Designing a nanobody against a tetracycline repressor-like domain

The target is the tetracycline repressor-like C-terminal domain-containing protein of Planotetraspora silvatica, and the sequence used may be just one domain of it. The site is mostly helical, with a short loop at the end of the chain. The binder is a 126-residue nanobody with three binding loops, CDR1 to CDR3.

Target sequence: MAGEAVLRKRFEQARDDGSLPEGVEPRVLATYVTALSQGIAVEAASGTPRADLDAMIDLALERLPWE

Starting nanobody: QVQLQESGGGLVQAGGSLRLSCAASGSVPYIILMGWYRQAPGKEREFVAGIYSNGRAYYADSVKGRFTISRDNAKNTVYLQMNSLKPEDTAVYYCAVNTNLAVYGGPLDPDEMDYWGQGTQVTVSS

Predicted starting complex, target first:
Amino acid sequence: MAGEAVLRKRFEQARDDGSLPEGVEPRVLATYVTALSQGIAVEAASGTPRADLDAMIDLALERLPWE
Amino acid sequence: QVQLQESGGGLVQAGGSLRLSCAASGSVPYIILMGWYRQAPGKEREFVAGIYSNGRAYYADSVKGRFTISRDNAKNTVYLQMNSLKPEDTAVYYCAVNTNLAVYGGPLDPDEMDYWGQGTQVTVSS
């Protein structure tokens, strides 16, 4: 997926800038986020209620390793 | 297909305020990220503010403390409250949305935004 490669480059830049927490691998984080995005898209297309989709986004953003 | 309509631009004196709105219409999928970008004459389009569907917001350093982004998920509408406006805020302001998850809490590259509005002019006179 083209977006995964773009995310990886961004996370590499964040690591180089000191914005990414120590020990977080850009490649792995990009794959993880891509998998989450794909899962959320499937749930949305399957008719999962909006409140549940919003909660999934909230959980994902809370659990991601950034500053 | 998503269509974005901005409103609320105009002419204002330095120190003044404006509130921009942008509503998404058409076949609107779940919108993860809504945001505002701006482009001044002779400059590249730059990130201003973005807000995730859960309400988490991010701002360019140049607008922090002066601009507030908010969204109404039921209406698929994003707002930008611009206070303490300066002449350097003069630009065409663009609404943009992304239906994919943008993880990094900083500005999203314009090339990653899925849909764009046509823009609304904001002019701040001294």
């Amino acid at each position: 997926m083209a977006g995964e490669a773009v995310l990886r480059k961004r996370f590499e830049q964040a690591r180089d800038d000191g914005s990414l927490p120590e020990g977080v691998e850009p490649r792995v984080l990009a794959t993880y986020v891509t998998a989450l995005s794909q899962g959320i898209a499937v749930e949305a297309a399957s008719g999962t209620p909006r409140a549940d989709l919003d909660a999934m986004i909230d959980l994902a953003l809370e659990r991601l390793p950034w500053e | 297909q998503v269509q974005l309509q901005e409103s609320g631009g105009g002419l204002v004196q330095a120190g003044g305020s404006l509130r921009l709105s942008c509503a998404a219409s058409g076949s609107v999928p779940y919108i993860i990220l809504m945001g505002w970008y701006r482009q001044a004459p002779g400059k590249e389009r730059e990130f201003v503010a973005g807000i995730y569907s859960n309400g988490r917001a991010y701002y360019a350093d140049s607008v922090k403390g002066r601009f507030t982004i908010s969204r109404d998920n039921a209406k698929n509408t994003v707002y930008l409250q611009m206070n303490s406006l300066k002449p350097e805020d003069t630009a065409v302001y663009y609404c943009a949305v992304n239906t994919n998850l943008a993880v990094y809490g900083g500005p999203l590259d314009p090339d990653e935004m899925d849909y764009w509005g046509q823009g609304t002019q904001v002019t701040v006179s001294s």

All structures and binding effects here are predicted by computer, not measured in a laboratory. Residues are numbered sequentially along each chain rather than by an antibody scheme. Mutations are always in the binder, and each trial is compared with the parent sequence, the best design so far.

Is there a predicted binding penalty from Y30H/L101Y? Binder Tyr30 lies against target Ile40, Ala44, Arg50, Leu53 and Ile57 and hydrogen-bonds to Asp54. Binder Leu101 touches target Val33 and Leu36, with a backbone hydrogen bond to Ser37. Yes, there is a penalty, and no reliable pose emerges. Either mutation could disturb the fit against these largely nonpolar surfaces.

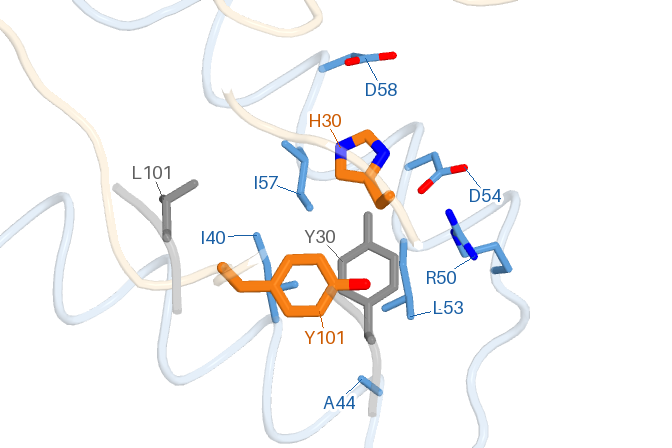
Y30H/L101Y is shown with old side chains in gray, new ones in orange, and target residues including Ile40, Asp54 and Ile57 in blue. Here and below, any dashes link polar atoms that lie close in one sampled model; a bond that most other predictions lack is treated as absent in the text.

After Y30L/G105A, is the nanobody expected to bind more or less avidly? Binder Tyr30 has the contacts just described, while Gly105 grazes target Trp66. Less avidly, it seems, with no dependable pose. Leucine is hydrophobic but lacks tyrosine's ring and hydroxyl, which may account for the loss.

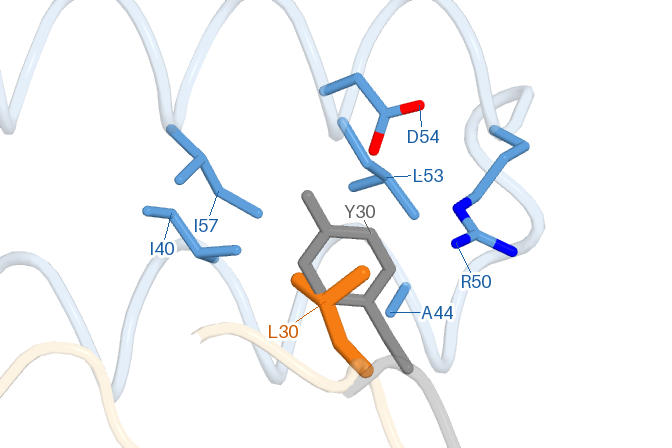
Y30L is shown with target Ile40, Leu53, Asp54 and Ile57.

True or false: Y58R/D109F would boost predicted affinity? Binder Tyr58 and Asp109 only brush target Trp66 and Arg10, respectively. False; it stays about level. Binder Arg58 finds no lasting partner, Phe109 rests against target Arg10, and binder Leu101 loses touch with target Val33. Neither replaced side chain appears essential in this design.

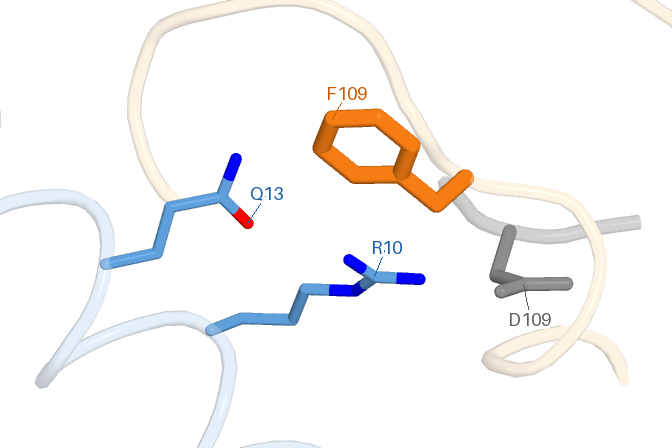
D109F appears beside target Arg10 and Gln13.

Does N54R/N100T give the target a stronger predicted partner? Binder Asn54 touches target Ile57 and hydrogen-bonds to Asp58, while binder Asn100 skims target Ser37. Yes, a stronger partner, and it becomes the parent sequence. Binder Arg54 lies along target Asp54 and Ala55 and forms a salt bridge with Asp58. Binder Thr100 settles against target Ser37, and binder Ser53 gains a hydrogen bond to target Asp54. A positive charge plausibly suits this acidic helix, although either mutation may contribute.

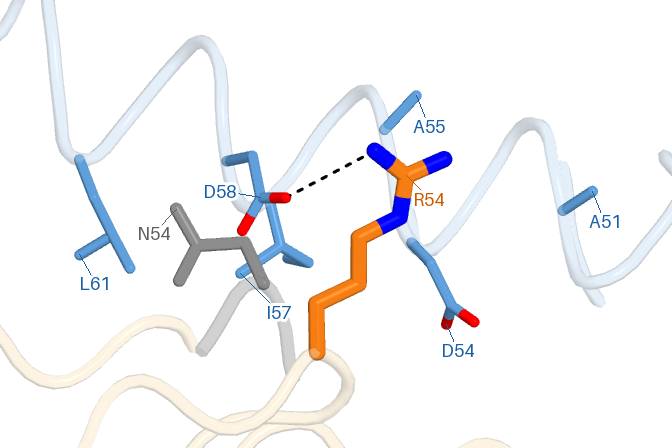
N54R is shown with target Asp54, Ala55 and Asp58.

Does L101I/D111G carry a computed binding penalty? Binder Leu101 now contacts target Val33, Leu36, Ser37 and Ile57, and binder Asp111 just reaches target Val6. None, and no real bonus either. Binder Ile101 keeps those contacts and adds target Trp66, while Gly111 has no steady partner. Binder Val103 trades target Val33 and Trp66 for Arg10, so gains and losses may cancel.

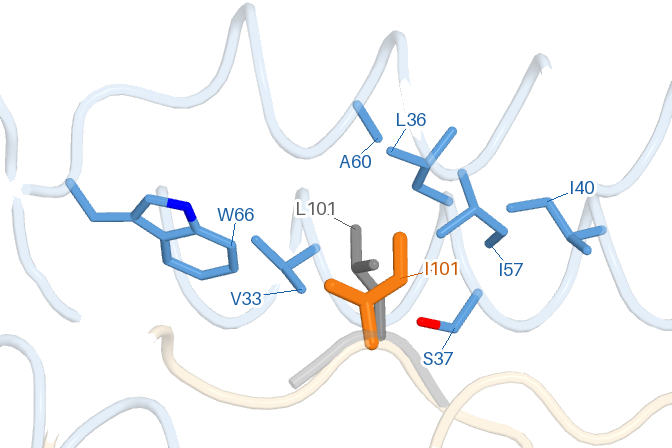
L101I appears among target Val33, Leu36, Ile57 and Trp66.

With Y52K/D111W, is modelled binding more or less avid? Binder Tyr52 covers target Ile57 and Leu61, and binder Asp111 grazes target Val6. Far less avid, it seems, and the pose is uncertain. Lysine may cover those nonpolar residues poorly, or the bulky tryptophan may disturb CDR3.

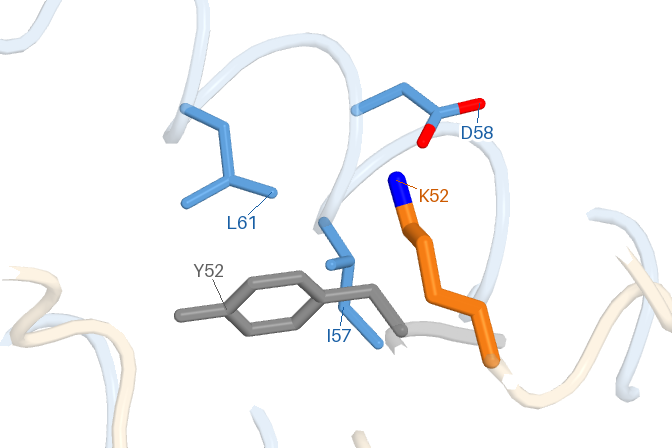
Y52K is shown with target Ile57, Asp58 and Leu61.

True or false: Y52A/R54H would raise computed affinity? Binder Tyr52 rests on target Ile57 and Leu61, while binder Arg54 pairs with target Asp58. False; it falls sharply, with no trustworthy pose. Alanine removes the ring and histidine is short and mostly uncharged, so packing and charge pairing probably both suffer.

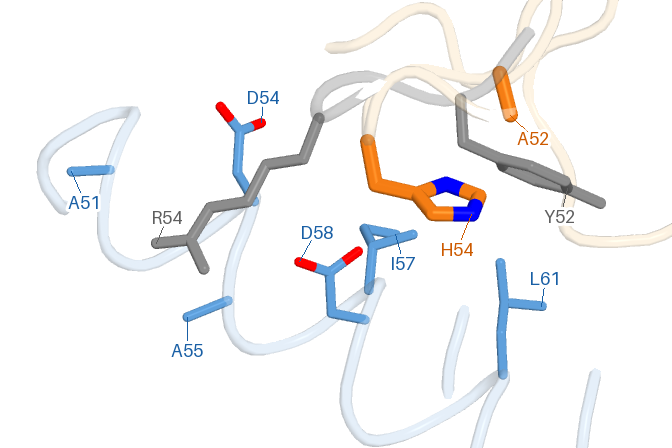
Y52A/R54H appears with target Asp54, Ile57, Asp58 and Leu61.

Would V103G/Y104R make a stronger predicted partner than the parent sequence? Binder Val103 sits among target Phe11, Val33, Leu64 and Trp66, and binder Tyr104 leans on target Arg10. Yes, a much stronger one, and both mutations are carried forward. Binder Gly103 makes only glancing contact, but Arg104 lies against target Leu61, Trp66 and Glu67, forms a salt bridge with Glu67, and hydrogen-bonds to the backbone of Leu61 and Glu62. Binder Gly106 adds a backbone hydrogen bond to target Arg10. Glycine at 103 may let the loop rearrange so that arginine reaches the target's acidic tail.

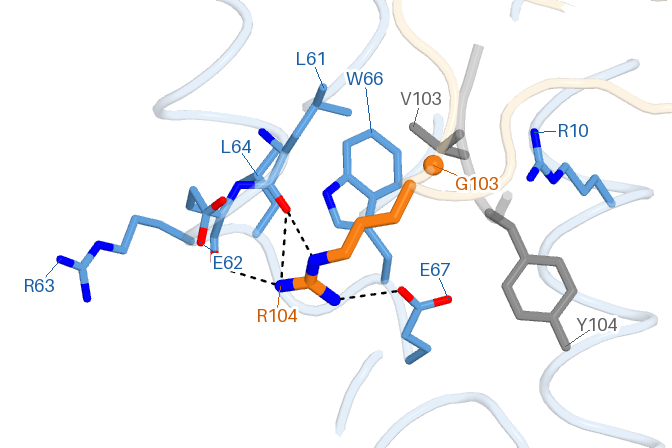
V103G/Y104R is shown near target Leu61, Glu62, Trp66 and Glu67, with the earlier binder overlaid on the variant's pose.

Is any binding penalty expected from Y30L/R54Y? Binder Tyr30 retains most of its packing and now hydrogen-bonds to both the side chain and backbone of target Asp54. Binder Arg54 bonds to target Asp58 and the backbone of Ala51. Yes, a large penalty, and the complex cannot be placed reliably. Losing a hydroxyl and a positive charge likely weakens the hold on the acidic helix.

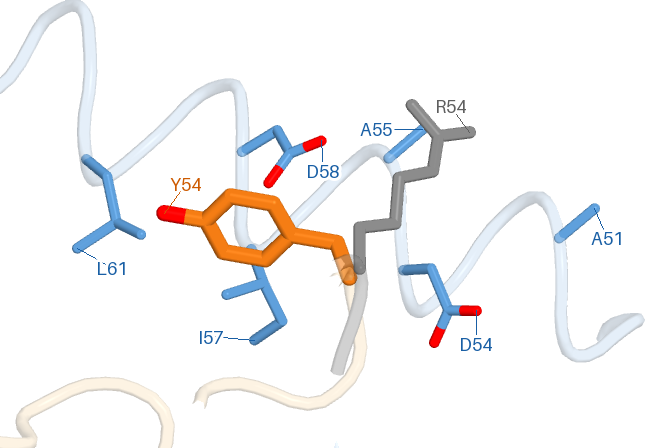
R54Y is overlaid on the parent's pose near target Ala51, Asp54 and Asp58.

After L33R/M113I, is the nanobody predicted to bind more or less avidly? Neither binder Leu33 nor Met113 touches the target consistently. More avidly, it seems, and this becomes the parent sequence. The new side chains make no steady contact either, and binder Arg104 loses its links to target Leu61 and Glu62. The contacts do not explain the gain.

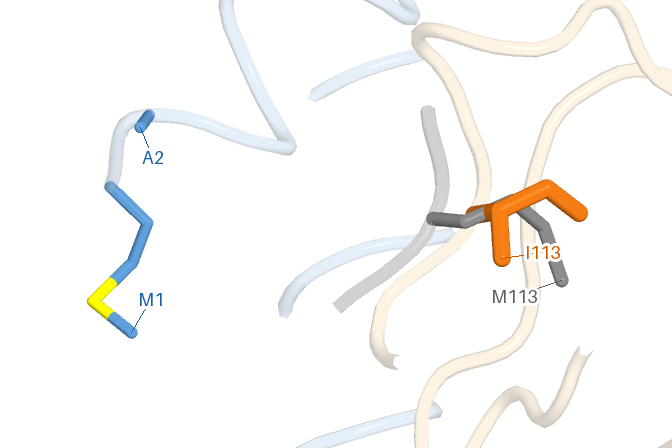
M113I is shown with target Met1 and Ala2.

True or false: L101Y/G103S would increase modelled affinity? Binder Leu101 nestles against target Val33, Leu36 and Trp66, while binder Gly103 skims target Leu7, Phe11 and Trp66. False; it drops steeply, leaving no clear pose. Both mutations add bulk and a hydroxyl, which may crowd this nonpolar patch.

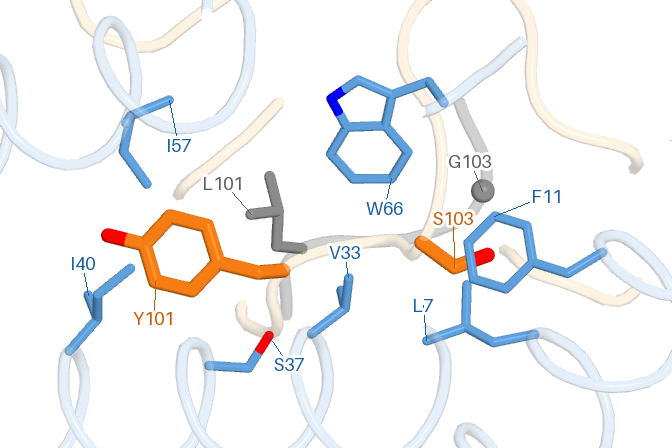
L101Y/G103S is overlaid on the parent's pose near target Phe11, Val33 and Trp66.

Is Y30L/S53W expected to give the target a stronger partner? Binder Tyr30 and Ser53 both hydrogen-bond to target Asp54, and the tyrosine keeps its broad packing. No, a much weaker one, without a convincing pose. Neither hydroxyl survives, and tryptophan may be too large for the space serine occupies.

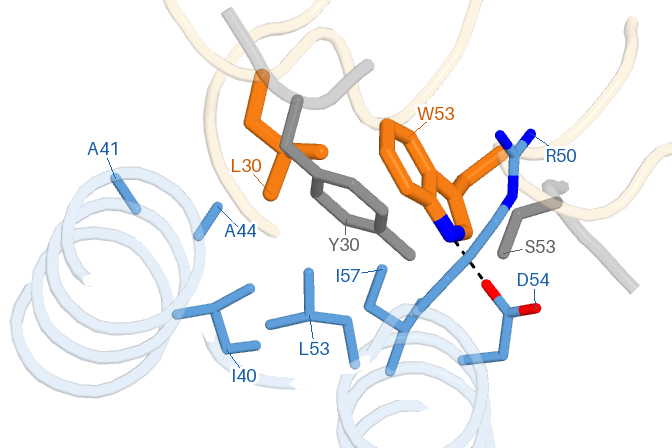
Y30L/S53W appears with target Ile40, Ala44, Asp54 and Ile57.

Does G103L/D109P bring a predicted binding penalty? Binder Gly103 lightly touches target Leu7, Phe11 and Trp66, and binder Asp109 now forms a salt bridge with target Arg10. Yes, a heavy penalty, with the pose unresolved. Leucine and proline both restrict the backbone and may distort CDR3. The salt bridge is also forfeited, one that Asp109 did not have when its replacement by phenylalanine was tolerated.

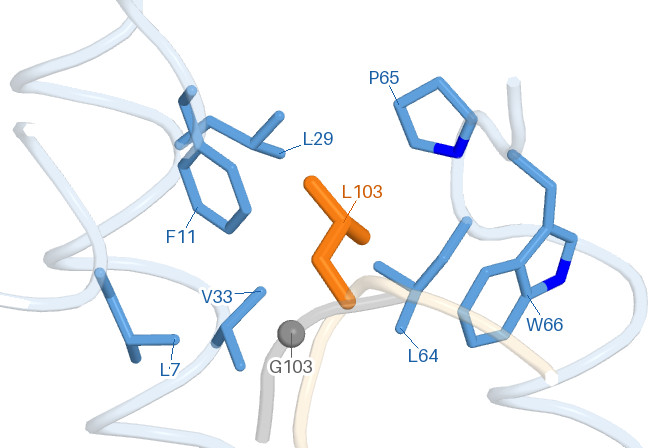
G103L is shown among target Leu7, Phe11, Val33 and Trp66.

After Y30F/R104H, is computed binding more or less avid? Binder Tyr30 hydrogen-bonds to target Asp54, while binder Arg104 rests on target Trp66 and pairs with Glu67, close to the like-charged Arg10. Less avid, it seems. Binder Phe30 preserves the ring's packing but not the hydrogen bonds, His104 has no steady contact, and Arg54 slips off target Ala55. The missing polar interactions are the likely cost, though the two mutations cannot be separated.

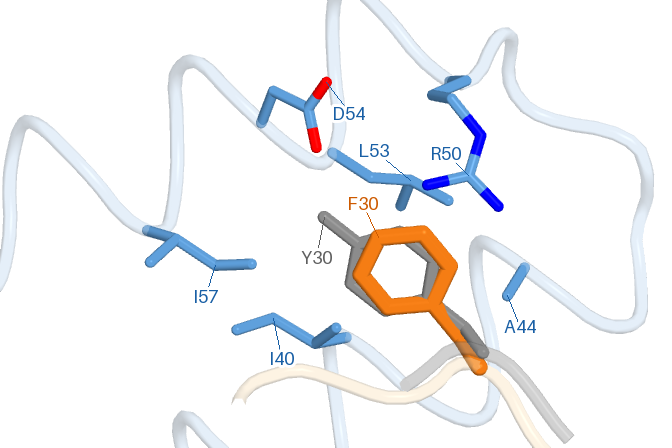
Y30F appears with target Ile40, Leu53, Asp54 and Ile57.

True or false: R54N/R104Y would boost expected affinity? Binder Arg54 and Arg104 form salt bridges with target Asp58 and Glu67, respectively. False; it goes far down. Binder Asn54 touches target Ile57 and hydrogen-bonds to Asp58, and binder Tyr104 meets target Phe11 and Trp66. Binder Ser53 and Arg56 also lose their bonds to target Asp54 and Glu62. Neutral contacts apparently cannot replace the charge pairs.

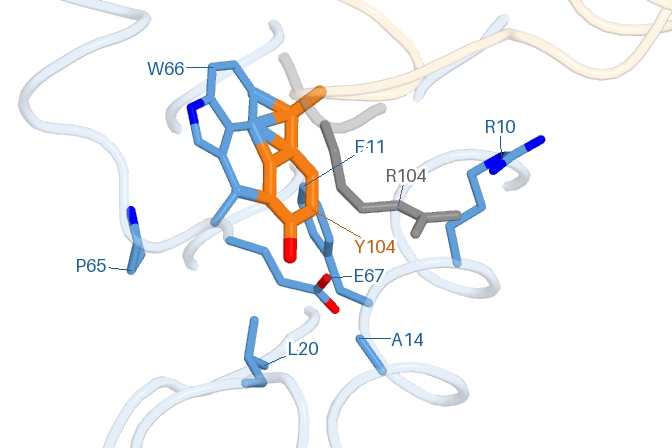
R104Y is shown with target Phe11, Trp66 and Glu67.

Does G103D/R104W yield a stronger modelled partner? Binder Gly103 grazes target Leu7, Phe11 and Trp66, and binder Arg104 engages target Trp66 and Glu67. No, a far weaker one. Binder Trp104 contacts target Phe11, Leu29, Leu64 and Trp66, while binder Asp103 brushes target Leu7 and Phe11. The added packing probably cannot repay a lost salt bridge and a carboxylate beside nonpolar residues.

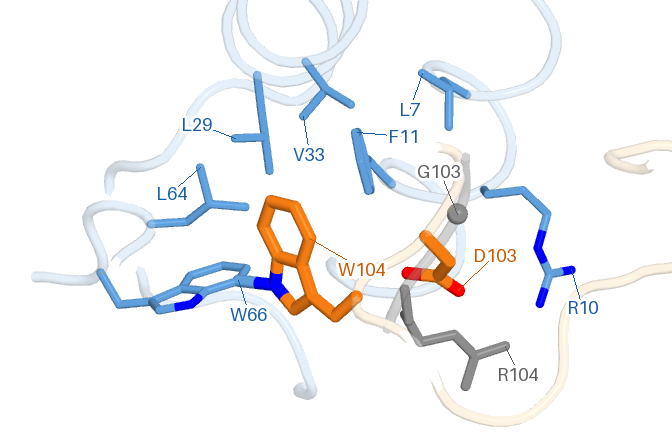
G103D/R104W appears among target Leu7, Phe11, Leu29, Leu64 and Trp66.

Is a binding penalty predicted for R56M/L101R? Binder Arg56 lies over target Leu61 and forms salt bridges with Asp58 and Glu62, while binder Leu101 meets target Val33, Leu36 and Trp66. Yes, a severe one, and no pose is reliable. The likely trouble is that positive charge leaves an acidic surface and enters a hydrophobic one.

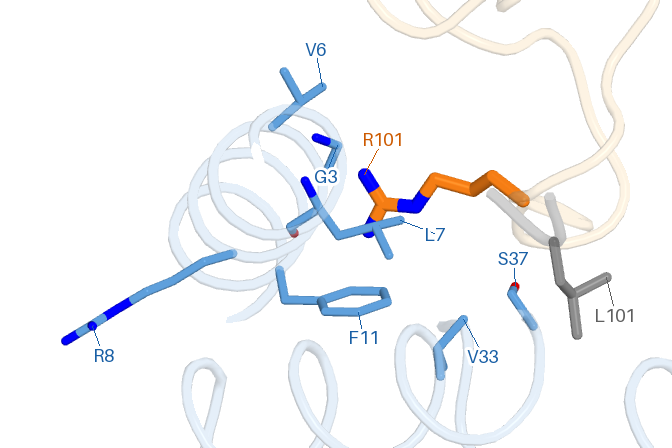
L101R is overlaid on the parent's pose with target Leu7, Phe11, Val33 and Ser37.

With L101I/A102S, is the nanobody expected to bind more or less avidly? Binder Leu101 holds the same nonpolar patch, and Ala102 just reaches target Leu7 and Trp66. Much less avidly, it seems, with no settled pose. Isoleucine was tolerated earlier, so either the polar serine is unwelcome or the remodelled CDR3 has become more sensitive to side-chain shape.

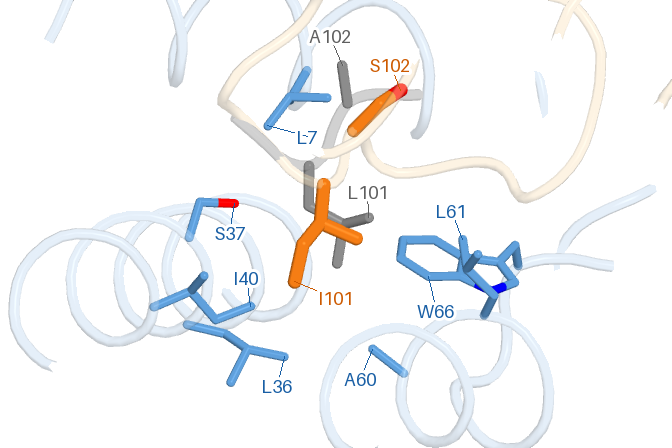
L101I/A102S is shown with target Leu7, Leu36, Ser37 and Trp66.

True or false: I32F/D109E would lift predicted affinity? Binder Ile32 touches target Ile57, and binder Asp109 pairs with target Arg10. False; it falls a long way, and the pose is uncertain. Each mutation keeps the general chemistry but enlarges the side chain, suggesting that fit matters at one or both positions in this parent sequence.

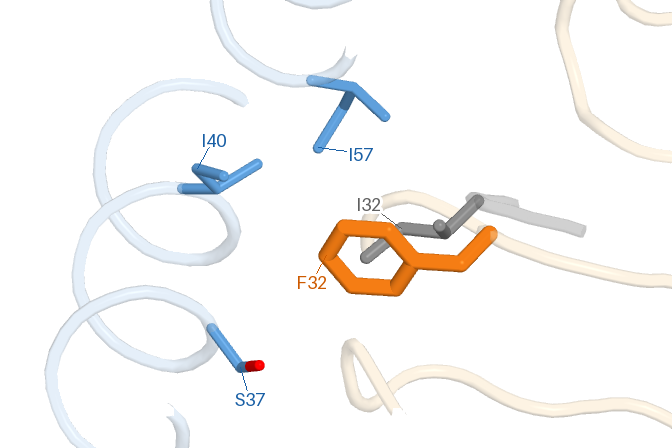
I32F appears beside target Ser37, Ile40 and Ile57.

The best design overall carries L33R/N54R/N100T/V103G/Y104R/M113I. It is predicted to bind far better than the starting nanobody, with moderate confidence in its modelled interface.

Final sequence: QVQLQESGGGLVQAGGSLRLSCAASGSVPYIIRMGWYRQAPGKEREFVAGIYSRGRAYYADSVKGRFTISRDNAKNTVYLQMNSLKPEDTAVYYCAVNTTLAGRGGPLDPDEIDYWGQGTQVTVSS

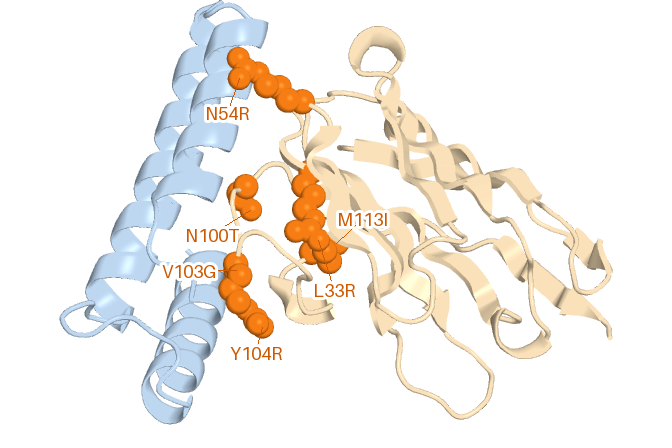
The final complex shows the target in pale blue and the binder in pale orange, with side chains that differ from the start as orange spheres.

Against this target, the predictions favor closely fitted hydrophobic contacts bordered by complementary charges. In CDR1, they favor Tyr30, whose ring lies against target Ile40, Ala44, Leu53 and Ile57 and which hydrogen-bonds to Asp54. Binder Ile32 and Tyr52 together cover target Ile57 and Leu61. CDR2 also suits the acidic helix, with a small Ser53 bonding to target Asp54, binder Arg54 pairing with target Asp58, and binder Arg56 with target Asp58 and Glu62.

In CDR3, the favored arrangement has Thr100 against target Ser37, an aliphatic Leu101 on the nonpolar patch, and a flexible Gly103 beside Arg104, which reaches target Glu67. Binder Asp109 and Glu112 supply negative charge for target Arg10. Binder Arg33 and Ile113 are favored as a pair for reasons the contacts do not reveal.

The predictions argue against removing the tyrosines at binder positions 30 and 52, neutralizing the interface arginines, or adding bulk or polarity at positions 101 to 103. Because every trial changes two residues, each single-position preference remains an inference.